# Side-chain swaps in a minibinder for a plant zinc-binding protein

The target is a zinc-binding protein from Pentapetalae, possibly a single domain of it.

Target sequence: MLVPPWLEPLLNTAFFSICRTHGDAARSECNMYCLDCNDNAFCFYCRSSKHKDHQVIQIRRSSYHDVVRVSEIQKVLDISGVQTYVINSARVLFLNERPQPKSSGKASSHVCEICGRSLLDTFRFCSLGCKE

Starting binder sequence: SERKVFIRVLKEFIRKIKADPGMTKQERASLAPNVLELFVDEMSREAHYKIEGIMHELVVEAKSSEDLIKKLEAEIKKLENN

Predicted starting complex, target first:
């Protein structure tokens, strides 16, 4: 299977810095990523001026972790095996692995194949980053 | 302090579980990050990682909502007695 060329750059992008052009606006954080341009993150206002009619994914934050809505990402990526969550009434998944305390070895028989984080049910990966 | 914030987080988690006793395991797993969001401004990144990890393991280990509450209460007692 081919991995989309935009996936690794997206996963390595630092989101939620303040947009240099729109820093005084309410929605100035850079939480968007363009799959067509495959470039740096940008803010809501930059989308209209620079990425009109492009495929754009919005990244959301759950505390210190970046997530994406399943309804958005599943249109462009095979997410089978990745554990999902319902946060703020939307089904999401995490972009990258989360730090985890050391397991005592008693944990679930279902763990992330890459980082070893315990998983619910028969999921295989904790995040997009681990599936990649 | 980190200990006091952790105790408040765990108590809020218990409160929300008790408010919806019919939760599935997947719903309990999803509830944990929603509870943590309420306290994000009261914790460092490292503290958040610690408590998130603890909550996750207890959710995965628990056999029911009642079992999860017992495990969370035991964790609170550890924090209060150390």
């Amino acid at each position: 299977m081919l991995v989309p060329p935009w996936l690794e750059p997206l996963l390595n992008t630092a989101f939620f810095s303040i947009c240099r052009t729109h820093g005084d606006a309410a929605r100035s954080e850079c939480n968007m990523y363009c799959l067509d341009c495959n470039d740096n993150a940008f803010c809501f206002y930059c989308r209209s001026s620079k990425h009109k009619d492009h495929q754009v994914i919005q990244i959301r934050r759950s505390s210190y972790h970046d997530v994406v809505r399943v309804s958005e990402i599943q249109k462009v990526l095979d997410i089978s095996g990745v554990q999902t969550y319902v946060i703020n009434s939307a089904r999401v998944l995490f972009l990258n692995e989360r730090p985890q305390p050391k397991s005592s070895g008693k944990a679930s028989s279902h763990v992330c194949e890459i980082c070893g984080r315990s998983l619910l049910d028969t999921f295989r990966f904790c995040s997009l980053g681990c599936k990649e | 302090s980190e200990r006091k914030v952790f105790i408040r987080v765990l108590k809020e988690f218990i409160r929300k579980i008790k408010a919806d006793p019919g939760m599935t395991k997947q719903e309990r797993a999803s509830l944990a990050p929603n509870v943590l969001e309420l306290f994000v401004d009261e914790m460092s990144r490292e503290a958040h990682y610690k408590i998130e990890g603890i909550m996750h393991e207890l959710v995965v280990e628990a056999k029911s909502s009642e079992d999860l509450i017992k495990k969370l209460e035991a964790e609170i007692k550890k924090l209060e007695n150390n």

All structures and outcomes here are computed, and none has been tested in the laboratory.

## K25A and G53Y

The double mutant K25A, G53Y is predicted to be beneficial. In the binder's second helix, K25 lies against target L120, which alanine only grazes. In the third helix, G53 hardly reaches target P101, whereas tyrosine rests on both Q100 and P101. Covering a proline with an aromatic ring is a plausible source of the gain, but the swaps cannot be credited separately. Both are carried forward.

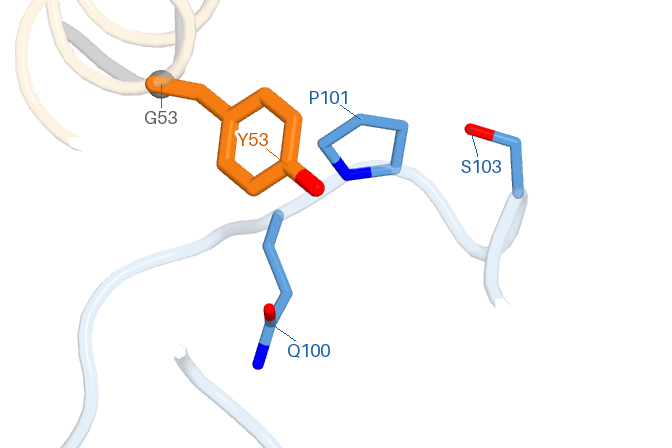
G53Y beside target Q100, P101 and S103, with the old side chain in gray, the new one in orange and target residues in blue. The close-ups each come from a single predicted structure, whose polar contacts are dashed; the discussion ignores those that don't recur across predictions.

## E57K

E57K leaves computed binding about the same. On the third helix, the glutamate hydrogen-bonds to target S118, while the lysine bonds to the backbone of target K106 instead. One polar contact replaces another, which may be why reversing the charge matters so little. The best design so far keeps E57.

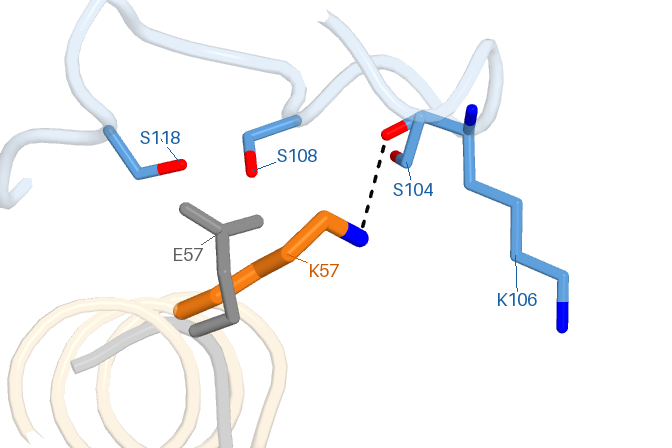
E57K with target S104, K106, S108 and S118.

## A25Y

With A25Y, computed binding goes down. The alanine makes only glancing contact with target L120, and the tyrosine mutant cannot be placed reliably on the target. A large ring may be hard to accommodate here, though no dependable contacts are available to confirm it. Alanine stays.

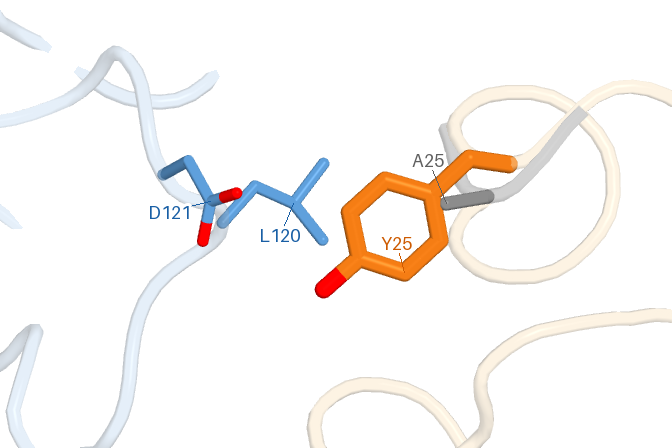
A25Y near target L120 and D121.

## Y49A

Y49A is predicted to be neutral. The tyrosine, on the third helix, lies against target H65 and P99, and alanine retains only P99. Binder E52 also loses hold of H65, but binder H48 gains a hydrogen bond to target S63, and the backbone of binder M43 gains one to target Y64. These may offset the missing ring. The swap is not kept.

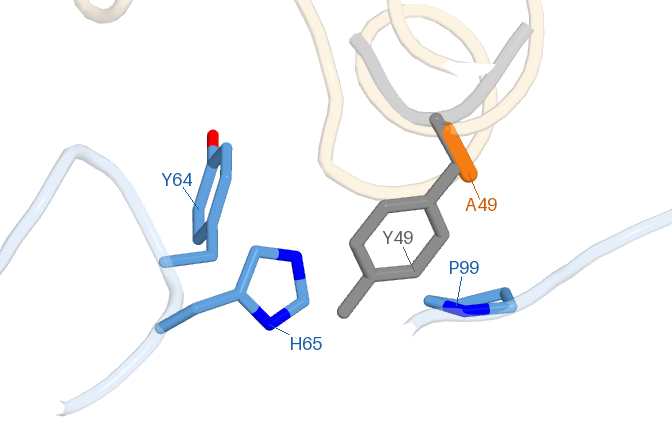
Y49A with target Y64, H65 and P99.

## H48Y

H48Y brings a predicted gain. Histidine at this third-helix position contacts only target Y64, while tyrosine spreads over S63, Y64 and H65. The longer aromatic side chain probably covers this stretch more fully. Elsewhere, binder E37 gains a hydrogen bond to target N88, and binder E52 gives up target H65 for a salt bridge with R117. The mutant becomes the best design so far.

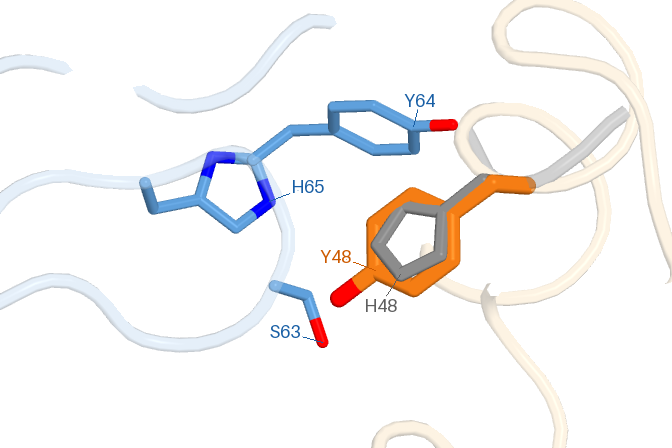
H48Y against target S63, Y64 and H65.

## Q26R and E52I

Together, Q26R and E52I cause a large predicted loss. Beforehand, binder Q26 on the second helix leans on target L120, and binder E52 on the third forms salt bridges with target R98 and R117. The mutant has no trustworthy docked arrangement. Isoleucine cannot pair with the arginines, and an added arginine might be repelled by them or other basic residues, so either swap could be responsible. Both are dropped.

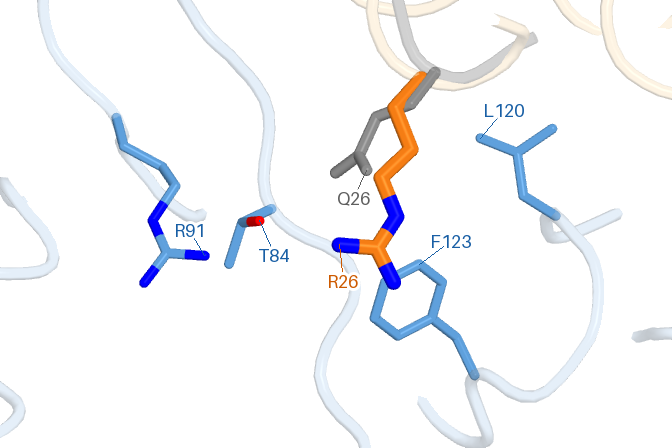
Q26R with target T84, R91, L120 and F123.

## A29M and E57Q

Combining A29M with E57Q makes little difference to computed binding. On the second helix, methionine keeps the alanine's contact with target L120 and extends to Y85. Glutamine preserves the glutamate's hydrogen bond to target S118, a bond that needs no charge. Binder V60 loses contact with target L119, perhaps cancelling the added packing. Neither swap is adopted.

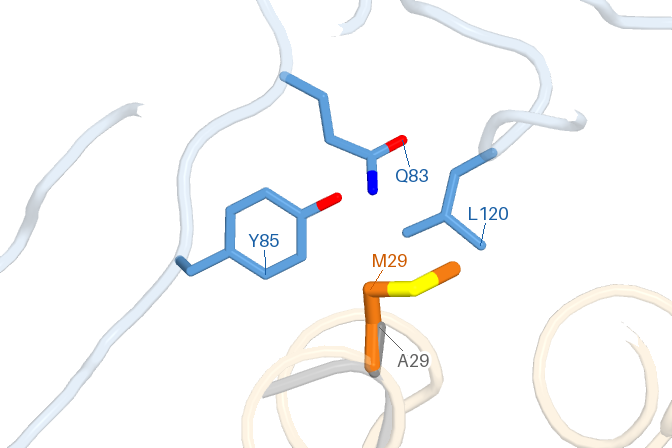
A29M beside target Q83, Y85 and L120.

## N34D and E57M

Predicted binding is much weaker with N34D and E57M. Binder N34, on the second helix, hydrogen-bonds to the backbone of target V86 and N88 and sits against I87. Aspartate merely brushes I87 and N88, while methionine at 57 loses the bond to target S118.

Asparagine can both donate and accept hydrogen bonds, whereas charged aspartate only accepts them. That may make it a poor partner for this backbone, although the methionine could share the blame. The pair is discarded.

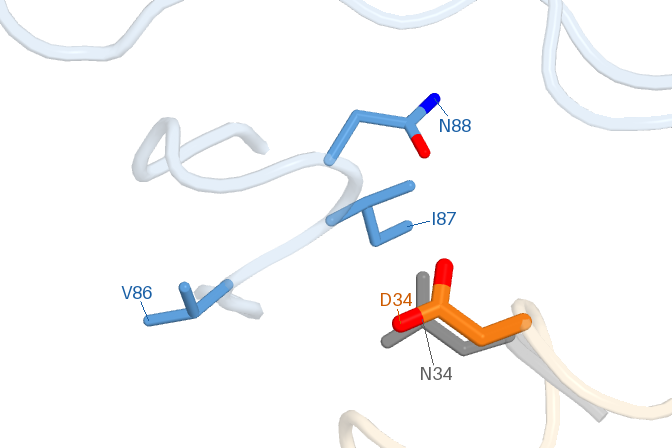
N34D with target V86, I87 and N88.

## S30L

S30L is predicted to be strongly deleterious. The serine, a helical turn from binder N34, nestles against target V86 and hydrogen-bonds to its backbone. With leucine, the position of the binder becomes uncertain. Leucine has no hydroxyl and needs more room, so a lost bond, crowding against the strand or both may account for the result. Serine is retained.

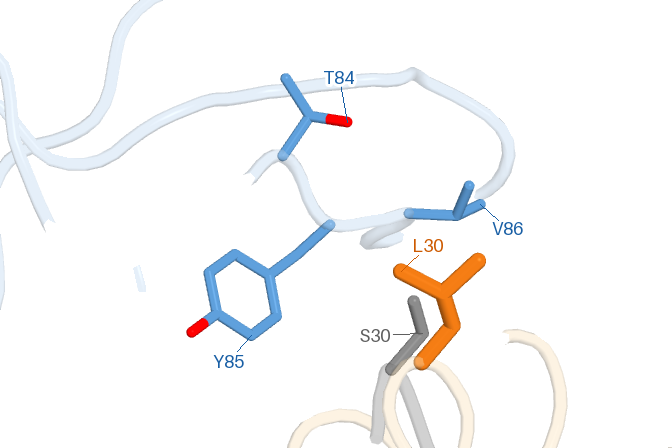
S30L beside target T84, Y85 and V86.

## E37N

Computed binding goes up with E37N. In the best design so far, this second-helix glutamate hydrogen-bonds to target N88. Asparagine bonds to target S62 and S63 instead. A shorter, neutral amide seems to fit the serines well, and it should cost less to withdraw from water than a carboxylate. N37 is carried forward.

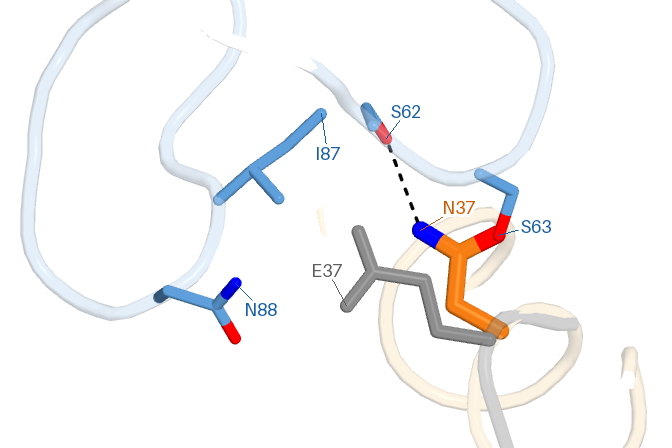
E37N among target S62, S63, I87 and N88.

## N34Y and Y48R

The mutant carrying N34Y and Y48R shows a large predicted loss. It removes the amide that bonds to the backbone of target V86 and N88, along with the ring that covers target S63 and Y64. No reliable complex emerges. Since separate parts of the interface are disturbed at once, the damage cannot be assigned to either swap, and neither is kept.

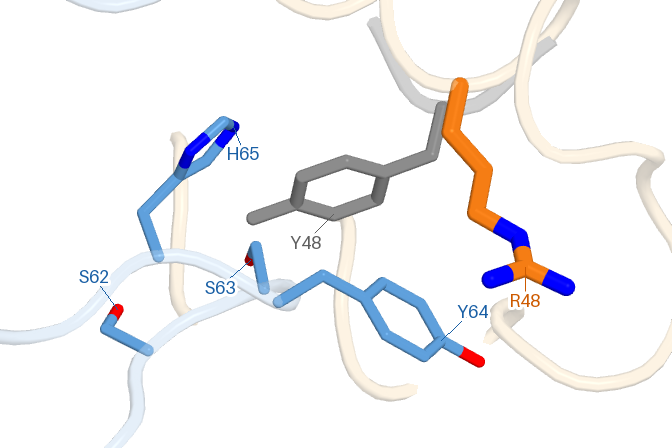
Y48R with target S62, S63, Y64 and H65.

## A25V and H56Q

Predicted binding is stronger with A25V and H56Q. Valine, like alanine, only skims target L120. On the third helix, glutamine keeps the histidine's packing against target R117 and its bond to the S118 backbone, but trades a hydrogen bond to R117 for one to Y85. Binder E52 shifts from R117 back to target H65.

The flexible amide may be better placed to link the target's strand and loop, though a contribution from valine cannot be excluded. Both swaps enter the best design so far.

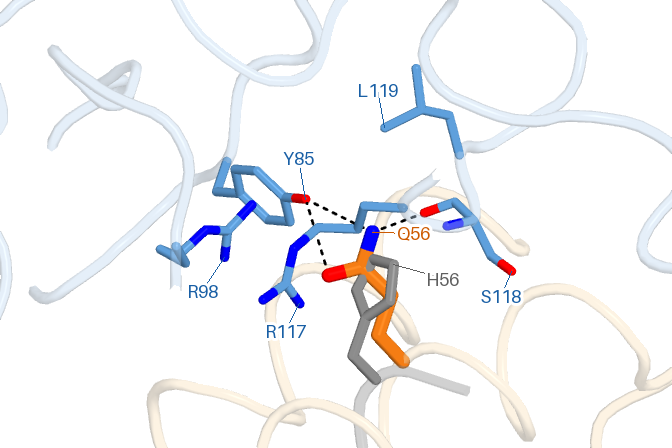
H56Q with target Y85, R98, R117, S118 and L119.

## N34Q and Y49H

With N34Q and Y49H, computed binding goes down sharply. Glutamine still bonds to the backbone of target V86, but loses the asparagine's contacts with I87 and N88. Histidine at 49 hydrogen-bonds to target H65 and stays against P99, yet leaves Y64, and binder E52 loses H65.

Because alanine at 49 is tolerated in an earlier design, suspicion falls on the extra length of glutamine at 34, although this mutant does not isolate it. Both swaps are set aside.

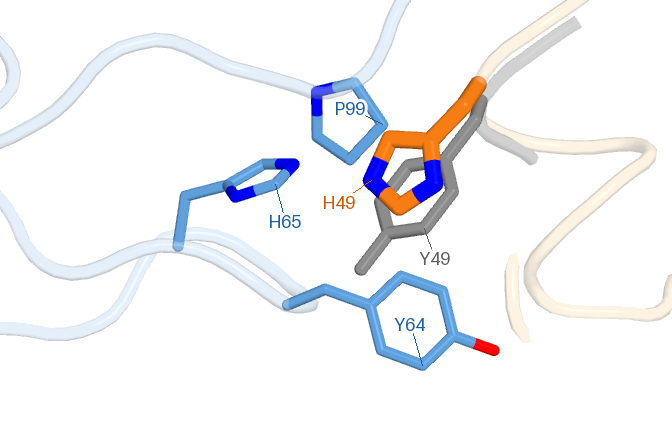
Y49H with target Y64, H65 and P99.

## R45P

R45P is predicted to be deleterious. Both arginine and proline, near the start of the third helix, rest against target Y64, and the mutant even gains hydrogen bonds elsewhere. The contacts therefore do not explain the loss. Proline might alter the local backbone or cover the ring less well. R45 remains.

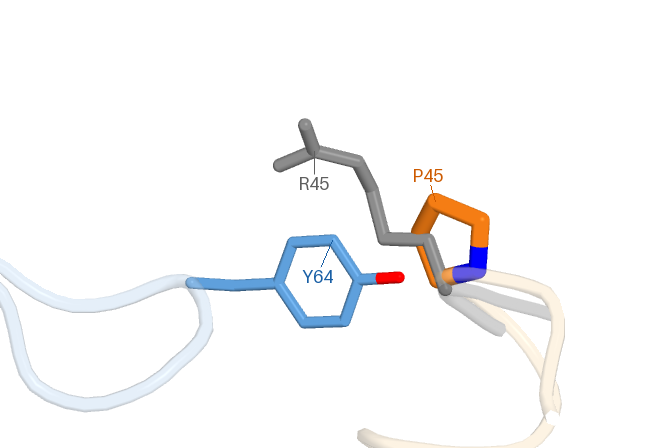
R45P beside target Y64.

## Y49F and Y53S

Y49F with Y53S yields a predicted gain. Phenylalanine keeps the tyrosine's contacts with target Y64, H65 and P99 and adds P101. Serine at 53 leaves P101 and only lightly contacts target Q100 and R117. Binder Q56 settles against target S118, while binder E57 loses its bond to that residue.

The smaller neighbour may let the ring at 49 take over the proline surface. The swaps act as a pair here, but they do show that a ring at 53 is dispensable in this setting. Both are carried forward.

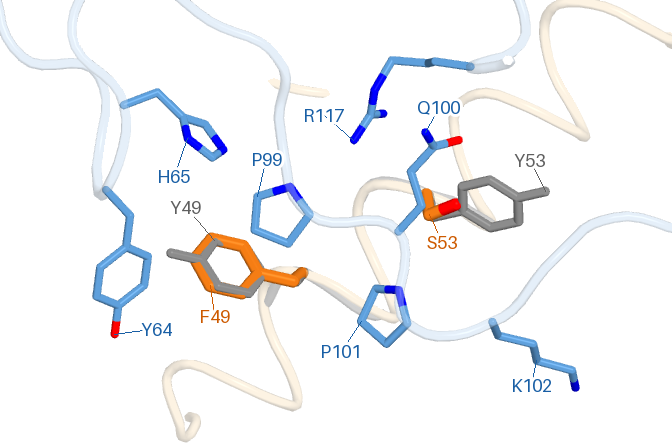
Y49F and Y53S with target Y64, H65, P99, Q100, P101, K102 and R117.

## E57M and E61N

Computed binding goes down with E57M and E61N. Both third-helix glutamates make only faint contact with the target, E57 with S103, S104 and S118, and E61 with S108 and S109. Methionine now lies against target K106 and asparagine hydrogen-bonds to S108, but binder F49 loses target P101. New contacts with a probably mobile loop may not repay that loss, or the removal of negative charge near target lysines. Neither swap is kept.

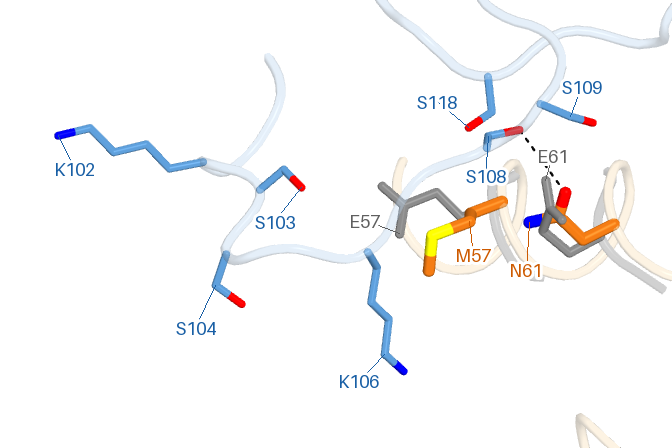
E57M and E61N with target K102, S103, S104, K106, S108, S109 and S118.

## The resulting design

The best design overall is the one obtained with Y49F and Y53S. It differs from the start by K25V, E37N, H48Y, Y49F, G53S and H56Q. Its predicted binding is far stronger, and its interface is modelled with confidence.

Final binder sequence: SERKVFIRVLKEFIRKIKADPGMTVQERASLAPNVLNLFVDEMSREAYFKIESIMQELVVEAKSSEDLIKKLEAEIKKLENN

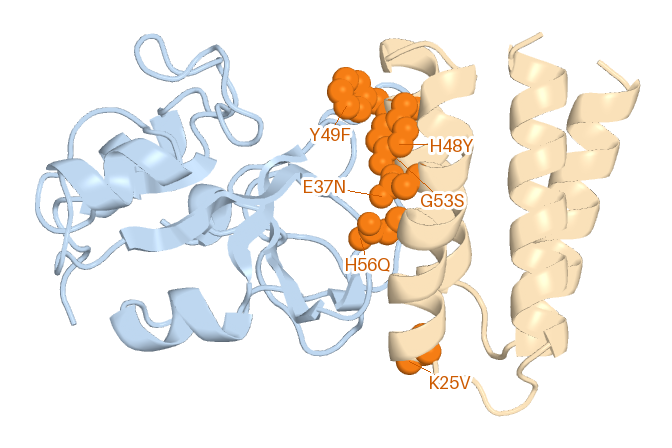
The whole final complex, with the target in pale blue, the binder in pale orange and side chains that differ from the start as orange spheres.

## What this target wants from a binder

On the binder's second helix, the predictions favor short polar side chains: S30 and N34 for the target backbone at V86 and N88, and N37 for target S62 and S63. Binder P33 covers target I87, while Q26 and A29 cover L120.

On the third helix, they favor aromatic rings at 48 and 49 over target S63 to H65, P99 and P101, with a small residue at 53 alongside F49. Binder V40 and R45 also contact target Y64. The favored design has an acid at 52, pairing with target R98 and H65, and a glutamine at 56, linking target Y85, R117 and S118. Binder V60 rests on target S118 and L119.

The predictions argue against leucine at 30, tyrosine at 25 and proline at 45. Replacing N34, removing the acid at 52, and placing arginine at 26 or 48 or methionine at 57 also look risky, though each is seen only alongside another swap. Position 57 otherwise tolerates the polar alternatives tried, and extra contacts at the margins do not by themselves bring stronger predicted binding.